Substitutions in a nanobody modelled against an Enterococcus glyoxalase-family protein

The target was a glyoxalase/fosfomycin resistance/dioxygenase domain-containing protein from Enterococcus.

Target sequence: MYQQLTANLMVDSIEETLVFYQEKLSFSLVASVPNDEGYLQFAIVEKDGLHLMFQERRNLIKEYPMLETSATKPGITLFIKVTDFDQLYQSLKSNVTLAADLHETFYGTKEFAILDNSGYVLTFAES

Starting nanobody, numbered sequentially: QVQLQESGGGLVQPGGSLRLSCAASGTSFSNLFMGWYRQAPGKERELVASIIGETSTHYAESVEGRFTISRDNVKNTLYLQMNSLKPEDTAMYYCRDLLARSWGQGTQVTVSS

This is the structural model for those sequences.
Amino acid sequence: MYQQLTANLMVDSIEETLVFYQEKLSFSLVASVPNDEGYLQFAIVEKDGLHLMFQERRNLIKEYPMLETSATKPGITLFIKVTDFDQLYQSLKSNVTLAADLHETFYGTKEFAILDNSGYVLTFAES
Amino acid sequence: QVQLQESGGGLVQPGGSLRLSCAASGTSFSNLFMGWYRQAPGKERELVASIIGETSTHYAESVEGRFTISRDNVKNTLYLQMNSLKPEDTAMYYCRDLLARSWGQGTQVTVSS
Repeated sequence: MYQQLTANLMVDSIEETLVFYQEKLSFSLVASVPNDEGYLQFAIVEKDGLHLMFQERRNLIKEYPMLETSATKPGITLFIKVTDFDQLYQSLKSNVTLAADLHETFYGTKEFAILDNSGYVLTFAES
Repeated sequence: QVQLQESGGGLVQPGGSLRLSCAASGTSFSNLFMGWYRQAPGKERELVASIIGETSTHYAESVEGRFTISRDNVKNTLYLQMNSLKPEDTAMYYCRDLLARSWGQGTQVTVSS
């Protein structure tokens, strides 16, 4: 029986990613692992009981060599259902890069999408 | 599912110390990402400290230098050593797998003269 699923995103800098997620999206840092030089190689963030994990690119490739790449190339998107949708949109629309501006889908929900600091697309959908 | 039981809370004077314990039970001790949270009356729960493995720790700024998280994998137990306690540390304290969504009953810590 599967118990939990948590995305682990490859990033070039966990420190820069934490600035984005904490300041723009109100996530909180809940755990981290530094490398021998004191830079972070792994972190977990949390908001409203939802979690994301980030792992620094070179460290992640050591663990899974098949992910080899010279730069982070986001290959997934995140779909996030929210309450208070209009308030979220107004607070973000001029503070982040939009990947898709506010629109209504063919199945009748309002959505918009942003780019994070690494180029990951986050789609926010009205519940 | 792992069951967690907090203990070790109590009443202590400012400047005092307490050690909280979190005993884990279940099929295995597989909680790699563990942490302590606290909730003061009328406030949201906040992370206090976390540990990955045995040595990779993270602390809230308000407790850094005063609190120490540790674990004993043989006893399947997580600890929070709290030193130099302040009235602001008064709260219900909870241990948890960081990725879990459920909460235990917690253990009350009250710091007052």

All structures and effects reported here were computed, and no binding was measured.

1. Target binding was examined for the S56D/R101K variant, and the prediction was a large loss relative to the parent sequence, here the starting nanobody. In CDR2, S56 had rested against target V33, while R101 in CDR3 had hydrogen-bonded to the target's G49 backbone. The variant could not be placed reliably, perhaps because aspartate brought charge beside a nonpolar residue.

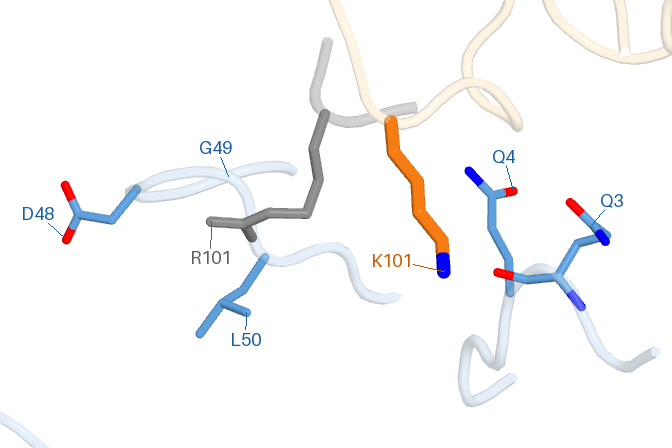
R101K near target D48 and G49, overlaid on the parent pose, with the old side chain gray, the new one orange and target residues blue. The close-ups each come from a single predicted structure, whose polar contacts are dashed; the text goes by what most predictions agree on, which may be fewer bonds.

2. Incorporating R96L and L99R sharply reduced predicted affinity. Within CDR3, R96 had formed a salt bridge with target E46, and L99 had lain against target H51. No dependable pose emerged. Leucine cannot pair with a carboxylate, and arginine added charge at a packing position, so either substitution could have been responsible.

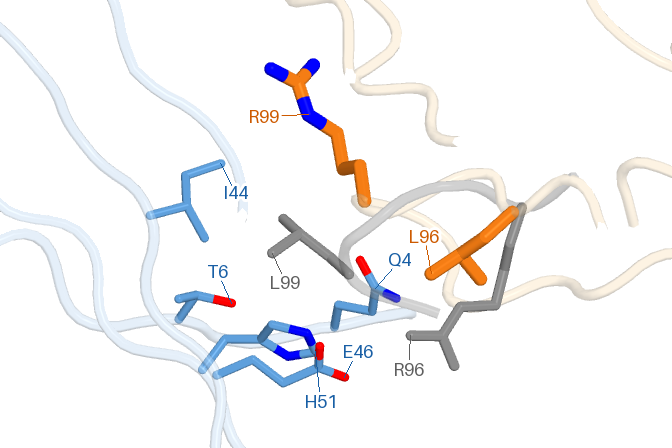
R96L and L99R near target E46 and H51, overlaid on the parent pose.

3. With S50K and I52T, the nanobody was predicted to bind much more loosely. In CDR2, S50 had hydrogen-bonded to the target's V30 backbone, and I52 had covered target A31, V33 and F42. The modelled complex was uncertain; lysine may have been too long, or threonine too polar for this hydrophobic patch.

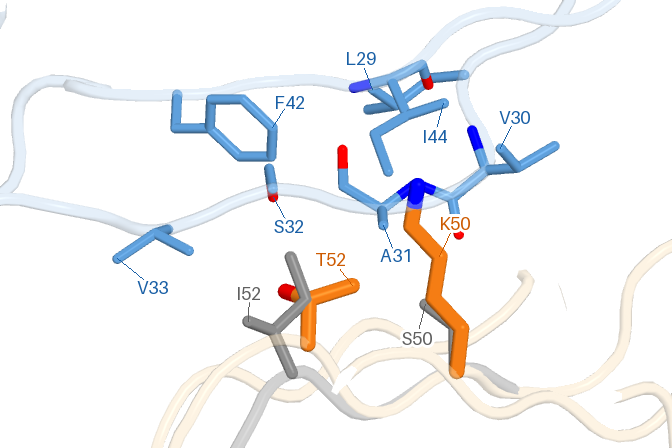
S50K and I52T near target V30, V33 and F42, overlaid on the parent pose.

4. For I52V with S56A, predicted binding showed a gain over the parent sequence. Valine kept contact with target V33 but no longer reached A31 or F42, and alanine met V33 as serine had. Elsewhere, nanobody F33 gained contact with target M53, and nanobody L99 with target T6. The smaller, nonpolar pair may have let the other loops settle closer. This variant became the parent sequence.

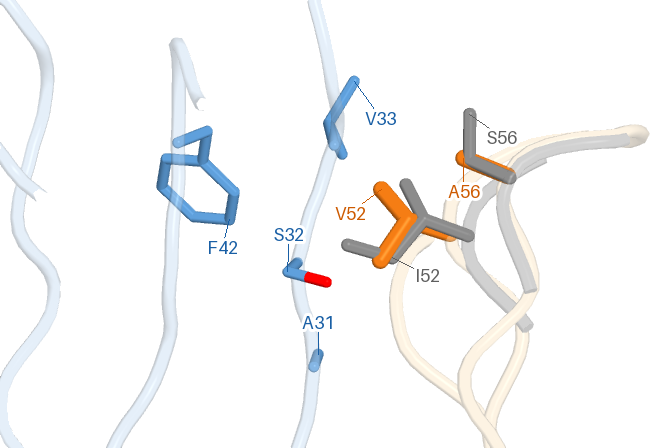
I52V and S56A beside target A31, V33 and F42.

5. Introducing D97T and A100T greatly lowered the expected affinity. In CDR3, D97 had hydrogen-bonded to target Q4, while A100 only grazed target Q4 and H51. The variant found no well-defined placement. Branched threonines might have disturbed the loop's shape, although the contacts did not establish a cause.

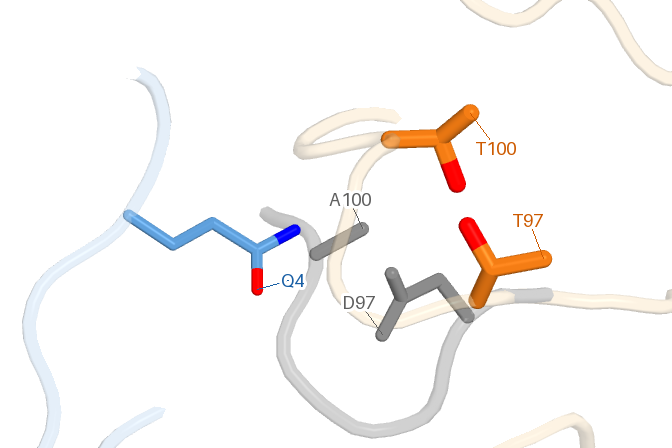
D97T and A100T near target Q4, overlaid on the parent pose.

6. Once R96N and L98N were introduced, modelled binding was far looser and the pose unresolved. Asparagine lacked the charge and reach of R96 for pairing with target E46. L98 had hydrogen-bonded to target H51 through its backbone, which asparagine could also do in principle, making the salt bridge the more obvious suspect.

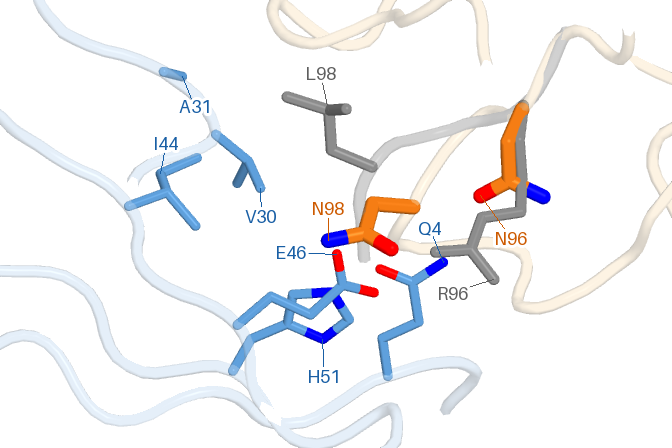
R96N and L98N near target E46 and H51, overlaid on the parent pose.

7. The F33Y/L99A variant gave a large predicted loss in binding. F33, in CDR1, had sat against target F42, I44 and M53, and L99 against target T6, I44 and H51. No trustworthy complex was obtained. Tyrosine may have pushed a hydroxyl into a nonpolar site, while alanine removed most of the neighbouring leucine's packing surface.

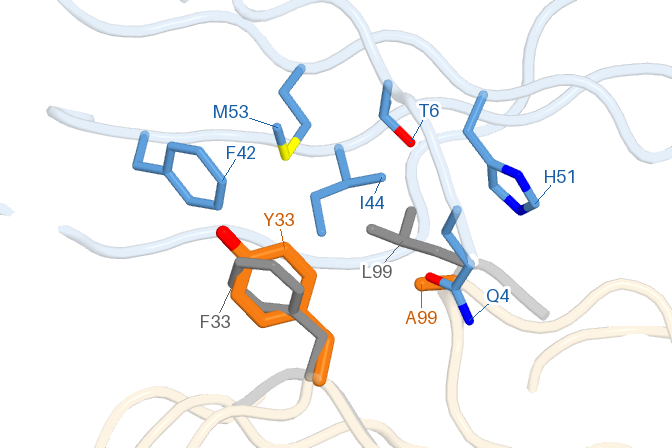
F33Y and L99A near target F42, I44 and H51, overlaid on the parent pose.

8. Incorporating F33L and L98V cut predicted affinity severely, leaving the pose in doubt. Both were conservative substitutions, but leucine lacked the flat ring that had met target F42, I44 and M53. Valine's branching might also have shifted the backbone that bonded to target H51.

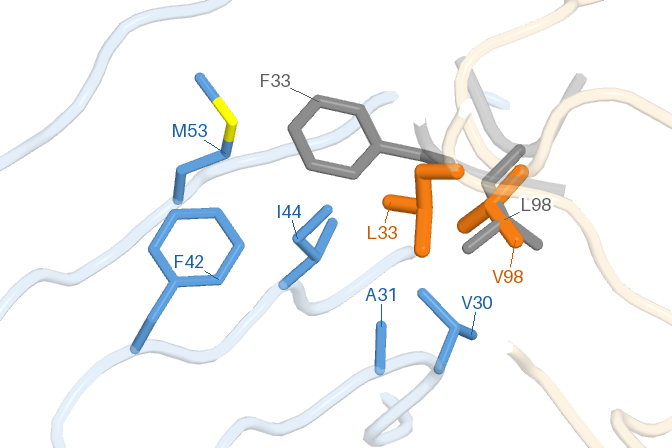
F33L and L98V with target V30, F42, I44 and M53.

9. Carrying H58I and L99S, the nanobody was expected to bind much more weakly. H58, in CDR2, had lain along target L29, V30 and A31, a stretch chemically compatible with isoleucine. Serine, however, could hardly replace leucine against target T6, I44 and H51. With no reliable pose, the two effects remained inseparable.

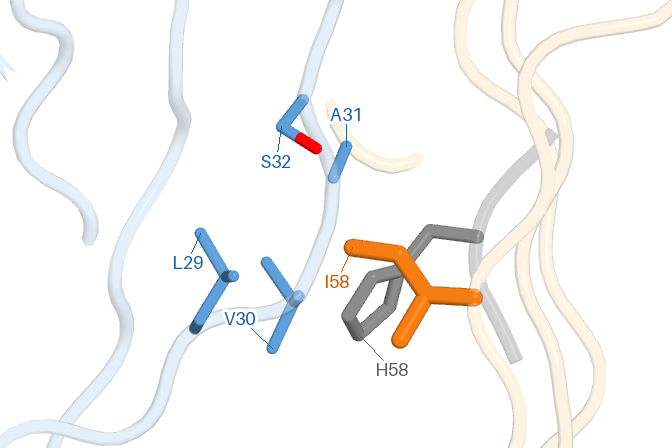
H58I beside target L29, V30 and A31.

10. Binding was next modelled for D97T with L99Q, and it fell far below that of the parent sequence. The complex was again poorly defined. Threonine altered the hydrogen-bonding partner of target Q4, and glutamine put a polar amide near target I44, suggesting that bulk at position 99 might not suffice without hydrophobicity.

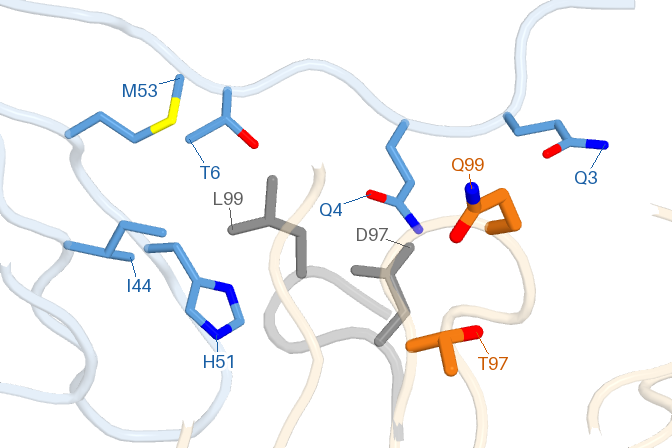
D97T and L99Q near target Q4, T6 and I44, overlaid on the parent pose.

11. Combining S50I and R96Q strongly reduced computed affinity, and the nanobody adopted a different pose. I50 lay against target V33 and F42 instead of hydrogen-bonding to the V30 backbone, while Q96 held no stable contact with the target. The new hydrophobic contact apparently could not compensate for the missing polar anchors.

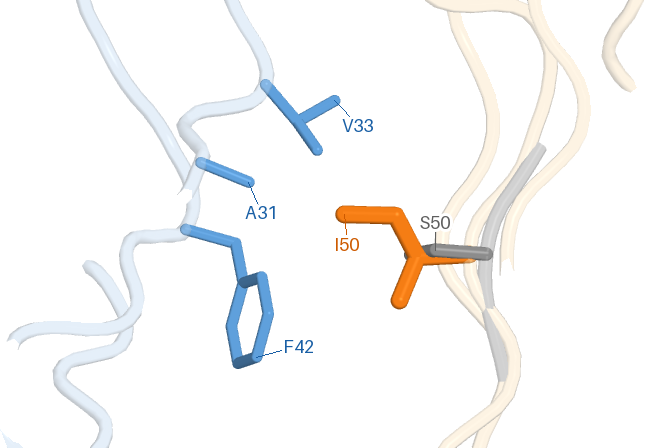
S50I beside target A31, V33 and F42, with the parent overlaid on the variant's pose.

12. With S50A and R96L in place, predicted binding was far looser, and no credible pose was found. Alanine was unlikely to clash, but lacked the hydroxyl available to the target's V30 backbone. Leucine once more removed the charge facing target E46.

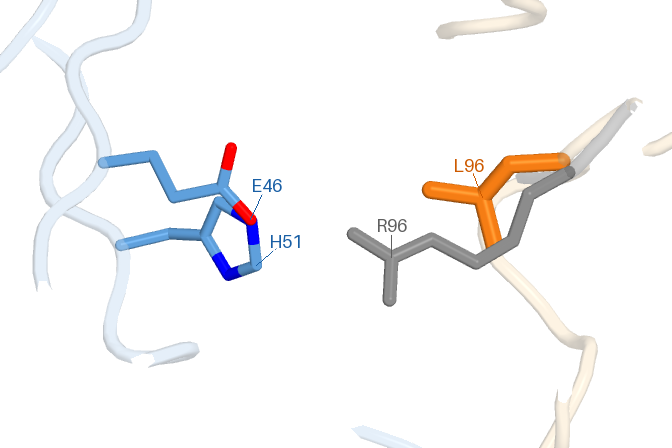
R96L near target E46 and H51, overlaid on the parent pose.

13. For the H58L/R101T variant, the computed result was a gain in binding over the parent sequence. Leucine retained histidine's contacts with target L29, V30 and A31, and plausibly matched their aliphatic character better. R101 had by now no persistent target contact, and threonine merely brushed target G49. Nanobody D97 lost its hydrogen bond to target Q4, which therefore appeared dispensable. Both substitutions were carried into the parent sequence, their separate contributions unknown.

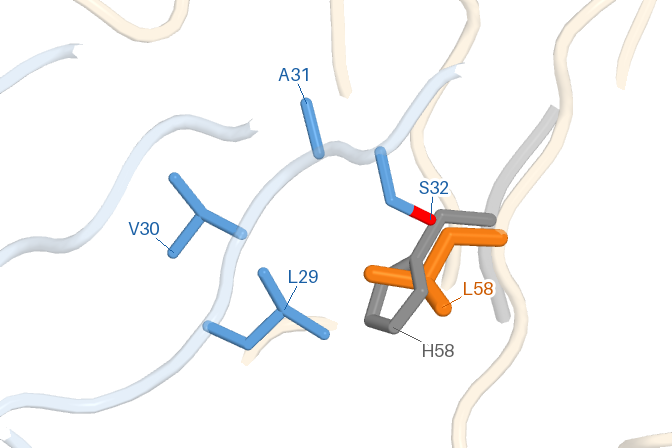
H58L beside target L29, V30 and A31.

14. Incorporating L58T and R96I lowered predicted affinity drastically. T58 exchanged leucine's packing for a hydrogen bond to the target's S32 backbone, and I96 made no lasting contact. Nanobody F33 lost target M53, and framework Y37 lost its hydrogen bond to target E46. That glutamate thus lost both partners, suggesting that R96 helped organise the surrounding interface.

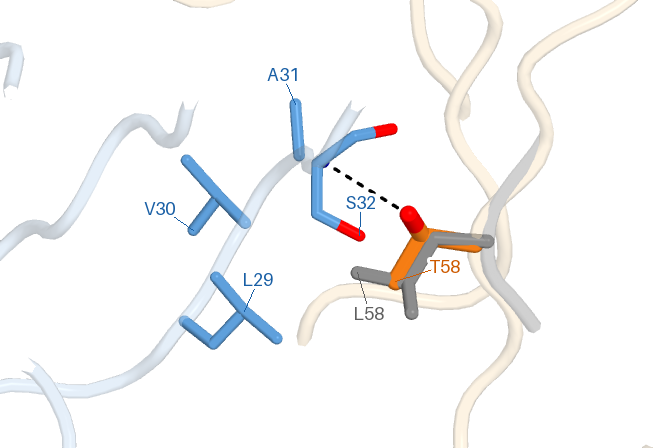
L58T beside target L29, V30, A31 and S32.

15. Once F33I and A56L were made, the nanobody bound far more loosely in the prediction, without a settled pose. Isoleucine may have fitted target F42, I44 and M53 less well than the phenyl ring, and leucine may have crowded target V33 where alanine had sufficed.

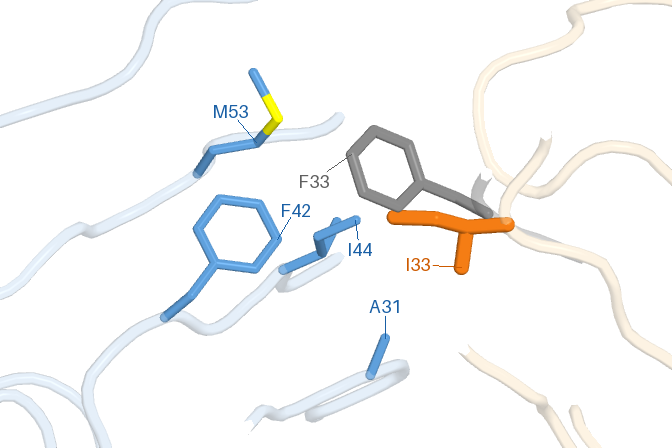
F33I with target F42, I44 and M53.

16. Binding of the V52L/L58F variant showed a predicted loss relative to the parent sequence. L52 contacted target A31 and F42 instead of V33, while F58 stayed on target L29, V30 and A31. Nanobody L99 gained a backbone hydrogen bond to target Q4 but left target I44. The larger side chains may have nudged CDR3 away from its hydrophobic contact.

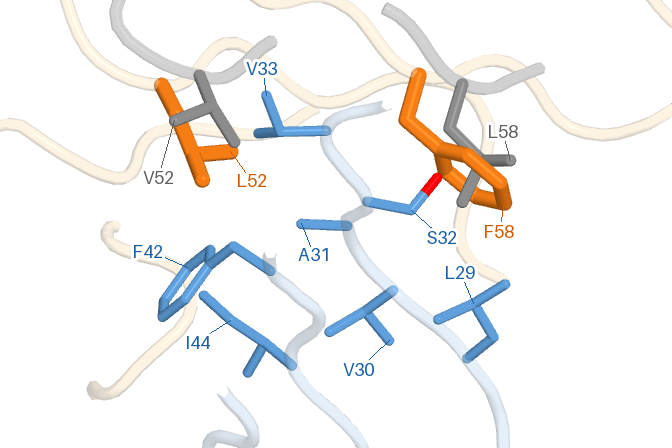
V52L and L58F beside target L29, V30, A31 and F42.

17. Introducing S50R and V52P produced a steep drop in expected affinity, with no convincing placement. Arginine was probably too large for serine's site by the target's V30 backbone, and proline could have distorted CDR2 where valine had met target V33.

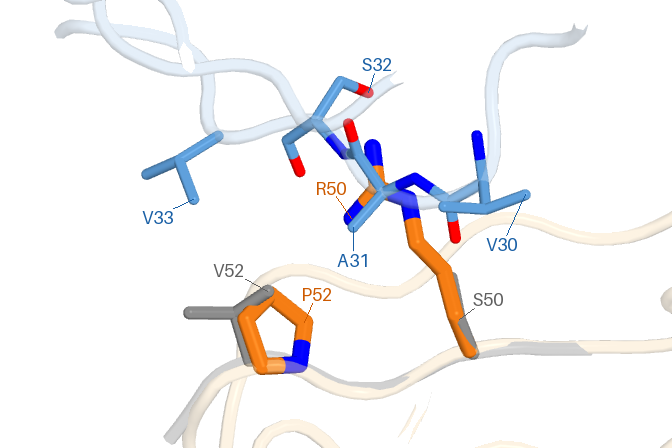
S50R and V52P near target V30 and V33, overlaid on the parent pose.

The best design came from trial 13 and carried I52V, S56A, H58L and R101T. It was predicted to bind better than the starting nanobody, with moderate confidence in its interface.

Final sequence: QVQLQESGGGLVQPGGSLRLSCAASGTSFSNLFMGWYRQAPGKERELVASIVGETATLYAESVEGRFTISRDNVKNTLYLQMNSLKPEDTAMYYCRDLLATSWGQGTQVTVSS

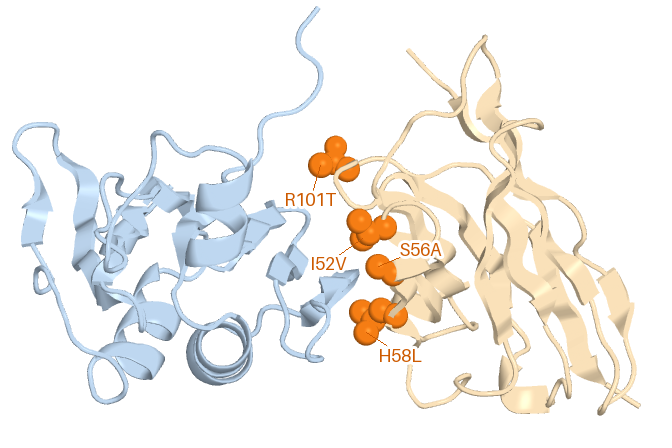
The final complex, with the target pale blue, the nanobody pale orange and side chains differing from the start as orange spheres.

Because substitutions were always paired, preferences at individual positions remained inferences. The predictions favored a nanobody that met target E46 with R96 and Y37, and covered the target's hydrophobic strand surface with F33, against F42, I44 and M53, and L99, against T6, I44 and H51. Along target L29 to V33, they favored aliphatic side chains of modest size: V52, A56 and L58, beside the untested framework L47. Hydrogen bonds from nanobody S50 to the target's V30 backbone, and from the nanobody's L98 backbone to target H51, completed the interface, while position 101 did not need arginine.

The predictions disfavored every variant that removed the charge at nanobody position 96, replaced F33 or S50, or made position 99 small or polar. They also argued for caution with charge or bulk at 56, and with enlarging 52 and 58 together.